# Side-chain choices in a minibinder for a Chromobacterium protein

The surface covered by this binder is mostly helical. One target helix offers leucine and alanine between polar side chains, while another presents leucine, phenylalanine and glutamine near a tryptophan from a loop. The target is a phage tail assembly chaperone-like domain-containing protein from Chromobacterium, and the binder is a helical miniprotein of 93 residues. All structures and binding effects described here were predicted by computation, and none was measured.

Target sequence: MIVYFSPSRCGFYDQDSSIRPEDAVEVTLDAYHALLDAQAAGAVIGVDDKGQPVARPKPPATLDEQAAQARLFRDELLKDALAVLDRHASQKSYGIPTTLIEEQARQWAVYAQALRDVPQQPDFPVKTTWPAKPQ

Starting binder: SLQMQALTALLTLQNMGIPDKVDTEYYVKYLREKVEEAKEIERKNGSSGDIKFTLWLLNRAIEALQKKIKKYKGNKYKESLEELDRLKEIIKQ

Predicted complex (target, then binder):
């Protein structure tokens, strides 16, 4: 296998690539494998001053990035919990047999409130205690 | 930590350009290894909120990669897309 690197695309190609950029230069298999190992460990592949591939450390996720993902996960869980509660309230309001008994609905309401409170936990987002889903 | 590795993978795959076939195969291997590691923790220690969040991050990383490579017509990424679908199914179990 012969591996090429394109500085303009910041990408690797092999000899079987149907379209290889004109700026692609051959890299040794040892260099290629080292770059892949670094990338798997979290490094970002860039281009150095000579047009050669280089692995650069990727900064760890910031507290803001961690919090953003935890809030999105929380929002997804909360959306599902609110859908369960909305169905219960609608069934009860129209006199249709409810899917949940009242104790189950109360457990979902407690869960939904615990989800709302996740970002207010003292160690959020570094240590997050996720409430247990009912049932 | 595995959770931080999952988060890093998600952010990397969301922000990168469209990977070629060789890079795609490497990311698929990486994601498979992390999914397998997370499922082993879940099997041994139970399905905690922390491991569920880790698996959710990995699922989103898989979807980010799928979104990038699905844009290409033909069979170039067919095996990678099939493996990514399999990994998403494992996460649901």
């Amino acid at each position: 296998m012969i591996v090429y690197f394109s500085p303009s695309r910041c990408g690797f190609y092999d000899q079987d690539s149907s379209i290889r950029p004109e700026d692609a230069v051959e890299v040794t298999l040892d260099a290629y494998h080292a770059l892949l190992d670094a990338q798997a460990a979290g490094a970002v592949i860039g281009v150095d001053d000579k047009g050669q591939p280089v692995a650069r450390p990727k900064p760890p996720a910031t507290l803001d990035e961690q919090a953003a993902q935890a809030r999105l996960f929380r929002d997804e869980l909360l959306k599902d919990a609110l859908a369960v509660l909305d169905r219960h309230a609608s069934q009860k309001s129209y006199g249709i047999p409810t899917t949940l008994i009242e104790e189950q609905a109360r457990q979902w309401a407690v869960y939904a409130q615990a989800l709302r409170d996740v970002p207010q936990q003292p160690d959020f987002p570094v240590k997050t205690t996720w409430p247990a889903k009912p049932q | 930590s595995l959770q931080m590795q999952a988060l890093t993978a998600l952010l990397t795959l969301q922000n990168m350009g469209i990977p070629d076939k060789v890079d795609t195969e490497y990311y698929v291997k990486y994601l498979r290894e992390k999914v397998e590691e997370a499922k082993e923790i879940e099997r041994k220690n139970g399905s905690s909120g922390d491991i569920k969040f880790t698996l959710w991050l990995l699922n989103r990383a898989i979807e980010a990669l799928q979104k990038k490579i699905k844009k290409y017509k033909g069979n170039k990424y067919k095996e990678s897309l099939e493996e990514l679908d399999r990994l998403k199914e494992i996460i649901k179990q």

Each variant was compared with the reference, meaning the best design up to that point. The starting binder was the first reference.

## 1. Lys73His

Lys73His, in binder helix 3, left the ranking essentially unchanged and was not kept. Neither lysine nor histidine made a lasting contact with the target, so there was probably little to gain or lose.

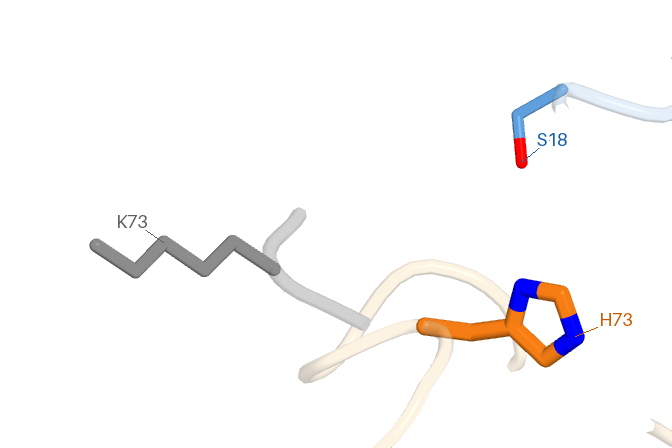
Lys73His near target Ser18, with the old binder laid onto the new pose, the old side chain in gray, the new one in orange and the target in blue. The close-ups each come from a single predicted structure, whose polar contacts are dashed; the text goes by what most predictions agree on, which may be fewer bonds.

## 2. Phe53Leu

The Phe53Leu variant ranked far lower. From binder helix 3, the phenylalanine had nestled among target Gln69, Ala70, Phe73 and Trp130. With leucine, the binder could not be placed reliably. Leucine is hydrophobic but smaller and not flat, which suggests that the ring's fit against its aromatic neighbours mattered.

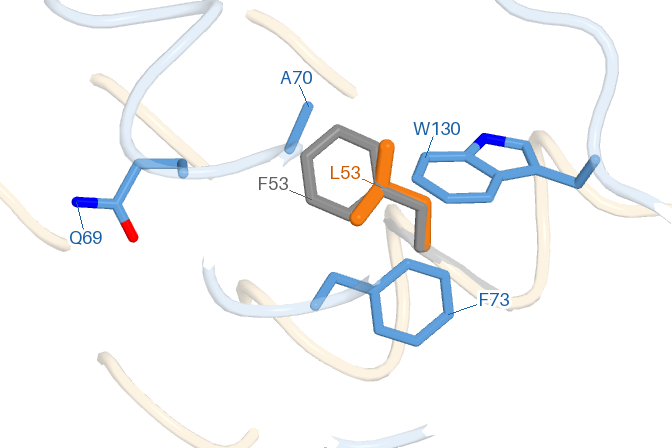
Phe53Leu laid onto the reference pose, with target Gln69, Ala70, Phe73 and Trp130.

## 3. Trp56Leu

One turn along the same helix, Trp56Leu also ranked far lower. The tryptophan had rested against target Leu72, Phe73 and Glu76 and formed a hydrogen bond to Glu76. Leucine gave no dependable binding arrangement. It removed both the aromatic surface and the hydrogen-bond donor, so this variant could not separate their roles.

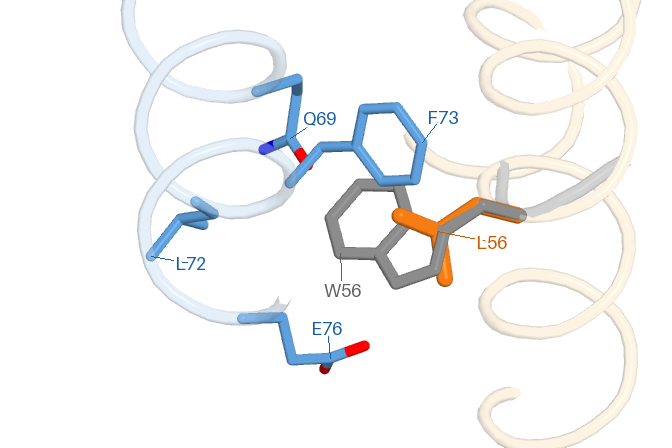
Trp56Leu laid onto the reference pose, with target Leu72, Phe73 and Glu76.

## 4. Leu11Arg

Leu11Arg, in binder helix 1, ranked lower than the reference. Leucine had lain against target Glu65. Arginine formed a salt bridge with that residue, touched target Ala61 and hydrogen-bonded to the backbone of target Pro59 and Pro60. These additions may not have repaid the cost of stripping water from a charged group and immobilizing a long side chain.

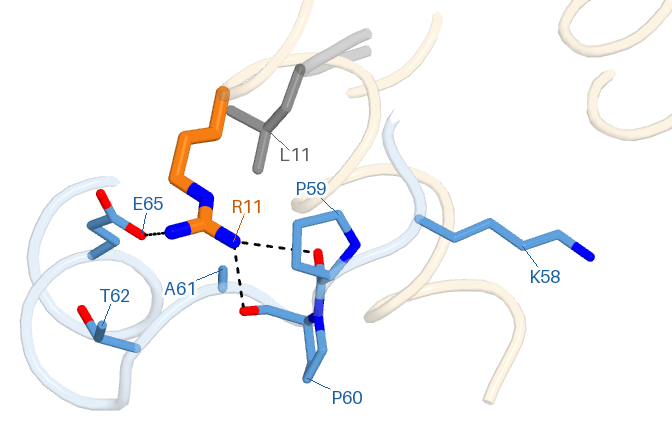
Leu11Arg beside target Pro59, Pro60, Ala61 and Glu65.

## 5. Phe53Arg

With Phe53Arg, the design ranked far lower. The ring's contacts around target Phe73 and Trp130 gave way to an uncertain placement of the whole binder. A flexible, charged side chain was probably a poor match for this largely nonpolar patch.

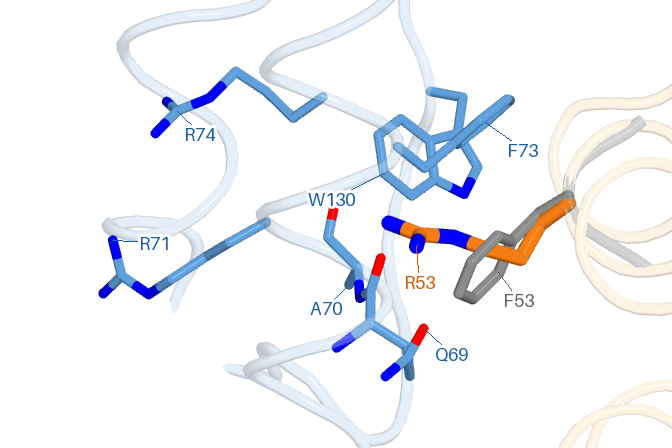
Phe53Arg laid onto the reference pose, with target Gln69, Ala70, Phe73, Arg74 and Trp130.

## 6. Phe53Ile

Phe53Ile likewise ranked far lower, and no trustworthy model of the complex emerged. Isoleucine is nonpolar, but it branches close to the backbone and has no ring to lay against target Phe73 and Trp130. As with leucine, hydrophobicity alone seemed insufficient.

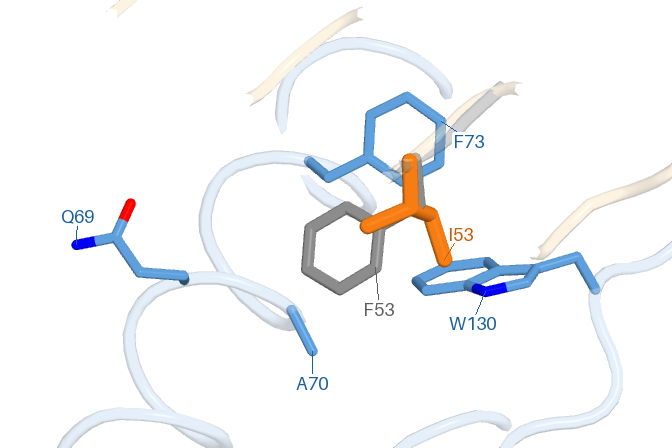
Phe53Ile laid onto the reference pose, with target Gln69, Ala70, Phe73 and Trp130.

## 7. Phe53Trp

Enlarging the ring through Phe53Trp gave a far lower ranking. The binder shifted, and the tryptophan met target Leu36 and Ala40 instead of the patch around Phe73. Binder Leu7 also lost target Gln66, and binder Leu57 lost target Gln69. The double ring was probably too bulky for the original site.

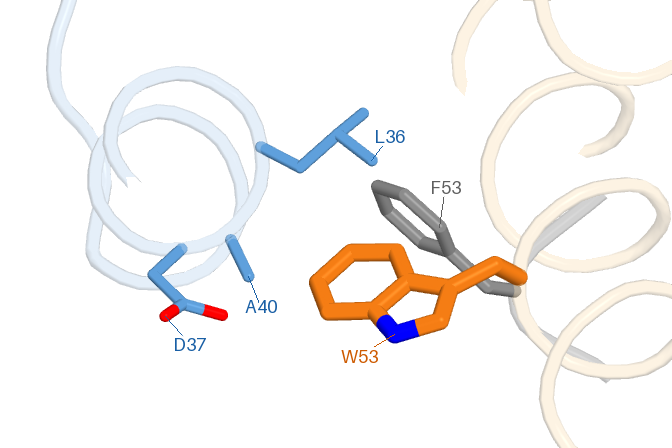
Phe53Trp with target Leu36, Asp37 and Ala40, the old binder laid onto the new pose.

## 8. Leu7Ala

Leu7Ala, in binder helix 1, ranked lower. Leucine had reached target Ala61, Gln66 and Gln69, whereas alanine made only a backbone hydrogen bond to Gln69. Binder Arg60 lost its own hydrogen bond to that glutamine. Binder Met4, Leu11 and Val22 picked up contacts with target Pro60, Ala61 and Asp14, respectively, but these apparently did not make up for the losses.

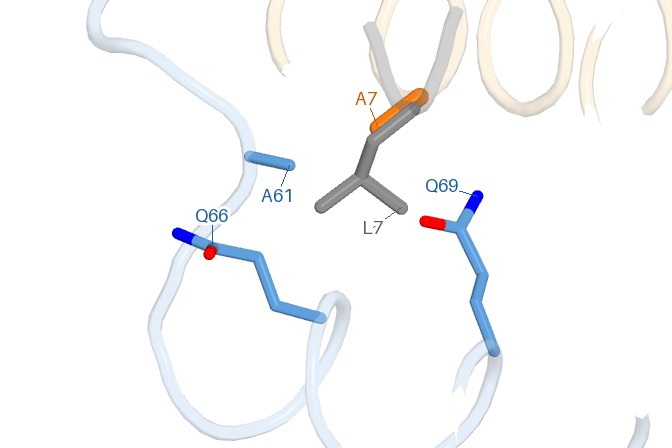
Leu7Ala beside target Ala61, Gln66 and Gln69.

## 9. Trp56Gln

The mutation Trp56Gln ranked far lower and left the binder's position unresolved. Glutamine can donate a hydrogen bond, as tryptophan had to target Glu76, but offers no broad nonpolar face to target Leu72 and Phe73. Together with the leucine result, this pointed to a need for a ring.

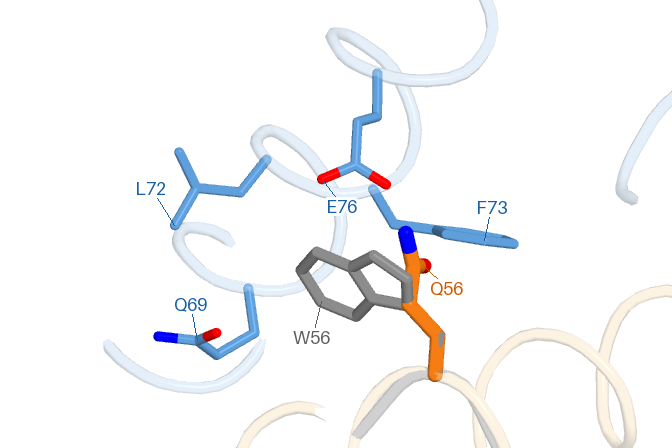
Trp56Gln laid onto the reference pose, with target Leu72, Phe73 and Glu76.

## 10. Trp56Phe

Trp56Phe ranked higher and became the reference. Phenylalanine kept the packing against target Leu72, Phe73 and Glu76 without the hydrogen bond, so that bond appeared dispensable. The gain came even though binder Lys52 now lay near the similarly charged target Lys133. The smaller ring may have fitted more comfortably, although the contacts did not show why it was preferred.

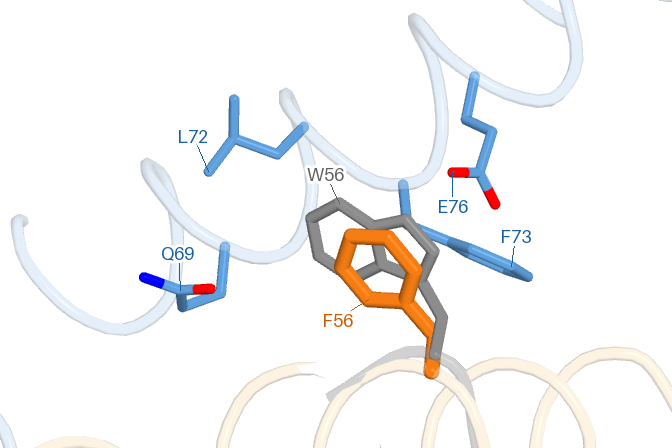
Trp56Phe beside target Leu72, Phe73 and Glu76.

## 11. Gly49Tyr

Added to the new reference, Gly49Tyr in binder helix 3 ranked far lower. Glycine had only grazed target Phe73 and Trp130. Tyrosine reached target Leu77, Trp130 and Ala132 and hydrogen-bonded to the backbone of target Lys133. The unfavorable lysine pairing disappeared, but so did binder Tyr26's packing against target Asp37. These contacts do not readily explain so large a drop; perhaps glycine had allowed a close approach that the bulky ring disturbed.

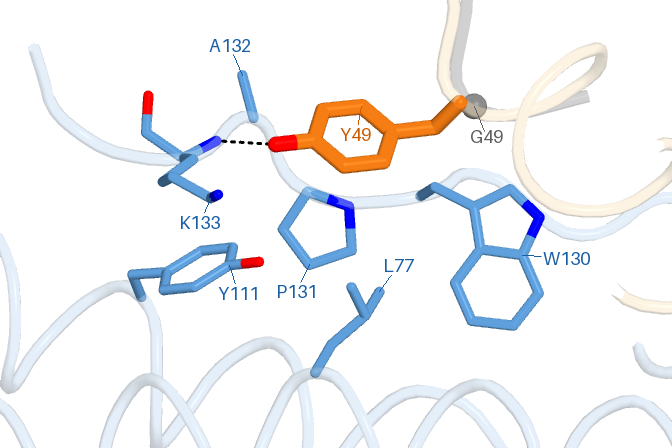
Gly49Tyr beside target Leu77, Trp130, Ala132 and Lys133.

## 12. Phe53Trp

Phe53Trp, this time alongside binder Phe56, again ranked far lower. Where phenylalanine had sat against target Phe73 and Trp130, tryptophan yielded no reliable arrangement. Shrinking the neighbouring ring had apparently not made room for a larger one here.

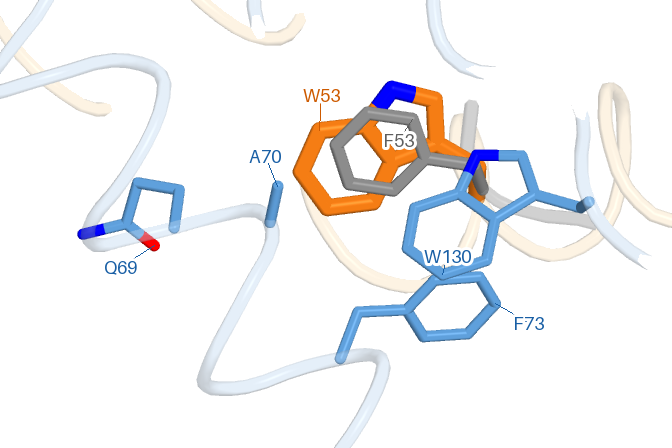
Phe53Trp with target Gln69, Ala70, Phe73 and Trp130.

## 13. Tyr27Trp

In binder helix 2, Tyr27Trp ranked far higher and was carried forward with Trp56Phe. Tyrosine had hydrogen-bonded to target Gln39 and touched Ala40, while tryptophan lay against both. Next door, binder Tyr26 gained a hydrogen bond to the backbone of target Leu36 and a contact with Ala40. Binder Lys52 also no longer sat close to target Lys133. The broader ring plausibly seated this helix better, outweighing the lost hydrogen bond.

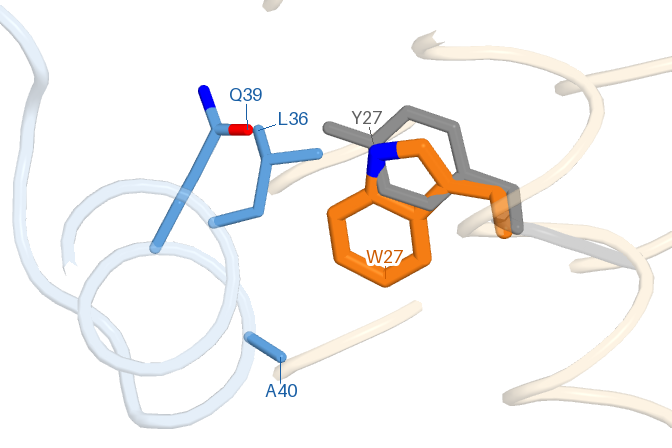
Tyr27Trp beside target Leu36, Gln39 and Ala40.

## 14. Tyr26His

The adjacent mutation Tyr26His ranked lower. Histidine preserved the packing and backbone hydrogen bond with target Leu36, but lost Ala40 and merely touched Asp37, to which tyrosine had hydrogen-bonded. The shorter side chain probably could not reproduce the reach of tyrosine's hydroxyl group. A new contact between binder Thr8 and target Gly42 did not compensate.

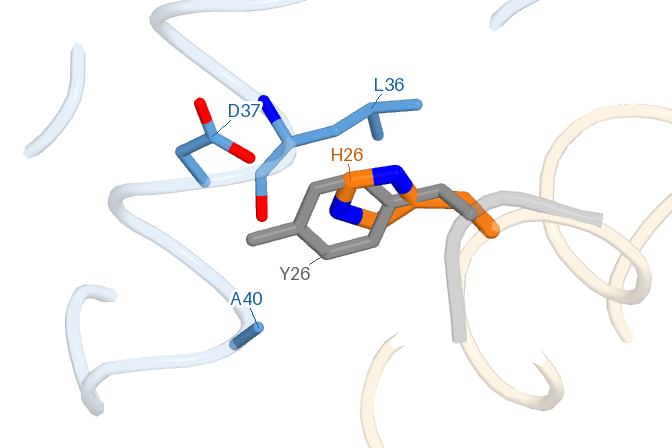
Tyr26His beside target Leu36, Asp37 and Ala40.

## 15. Leu11Lys

A far lower ranking followed Leu11Lys. In this reference, leucine touched target Ala61 and Glu65. Lysine gave up Ala61 while adding a salt bridge to Glu65 and a hydrogen bond to the backbone of target Pro59. Both lysine and arginine had thus paired with the glutamate and fared worse, suggesting that nonpolar packing was worth more here than charge pairing.

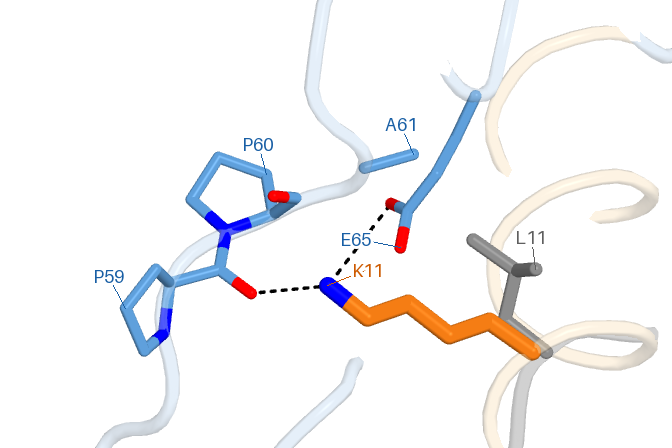
Leu11Lys beside target Pro59, Pro60, Ala61 and Glu65.

## 16. Tyr30Leu

Tyr30Leu, in binder helix 2, ranked lower. Leucine still touched target Ala40, as tyrosine had, but binder Trp27 lost its contact with that alanine. Binder Leu7 gained target Gln69, and binder Lys52 again approached target Lys133. The tyrosine may have helped to position the tryptophan one turn away.

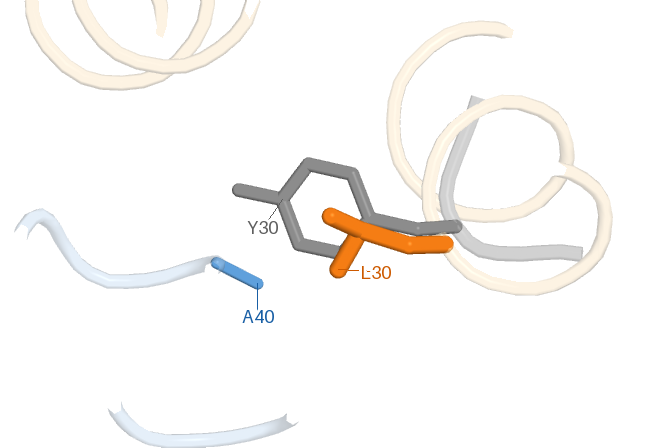
Tyr30Leu beside target Ala40.

## 17. Lys73His

On the reference carrying Phe56 and Trp27, Lys73His ranked higher and was kept. Lysine had made no persistent contact, and histidine only brushed target Ile19. Binder Asp20 gained packing against Ile19, while binder Tyr26 lost target Ala40. So light a touch hardly explains the gain, which may have been indirect. The same mutation had been neutral in the starting binder, so its effect seemed to depend on the surrounding design.

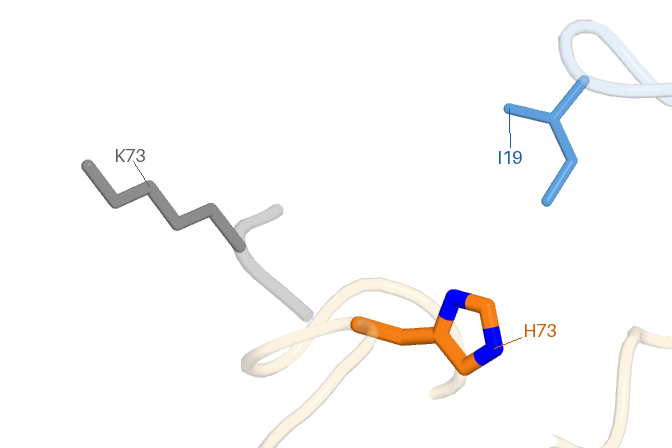
Lys73His near target Ile19, with the old binder laid onto the new pose.

## The best design

The best design combined Tyr27Trp, Trp56Phe and Lys73His. It ranked far higher than the starting binder, and its interface was predicted with confidence.

Final binder: SLQMQALTALLTLQNMGIPDKVDTEYWVKYLREKVEEAKEIERKNGSSGDIKFTLFLLNRAIEALQKKIKKYHGNKYKESLEELDRLKEIIKQ

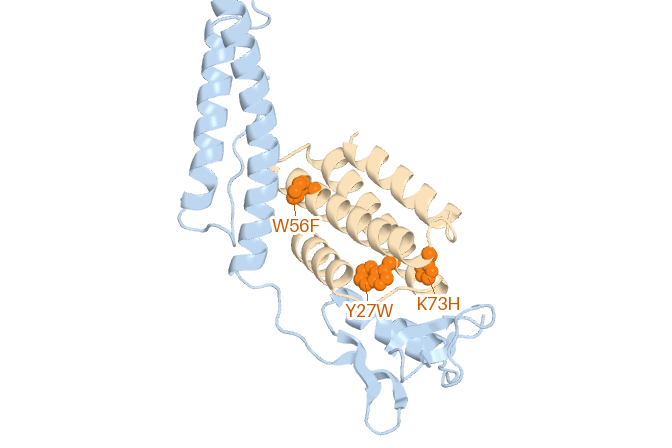
The final complex, with the target in pale blue, the binder in pale orange and the side chains changed by Tyr27Trp, Trp56Phe and Lys73His as orange spheres.

## What this target wants from a binder

The predictions favored aromatic rings sized to their sites. On binder helix 3, phenylalanine was the best residue tried at both 53 and 56, flanking target Phe73. On helix 2, facing the target stretch from Leu36 to Ala40, they favored the broader tryptophan at 27, a tyrosine at 26 that could hydrogen-bond to target Asp37, and tyrosine over leucine at 30.

On binder helix 1, leucines at 7 and 11 were preferred against target Ala61, Glu65 and Gln66. Histidine at binder position 73, on the edge of the interface, helped in the design that already carried Trp27 and Phe56.

The predictions argued against removing the rings at binder positions 53 and 56, enlarging the ring at 53, trimming Leu7 to alanine, putting a positive charge at 11 or replacing Gly49 with something as bulky as tyrosine. Extra hydrogen bonds and salt bridges did not guarantee better predicted binding, and well-fitted packing appeared to matter more.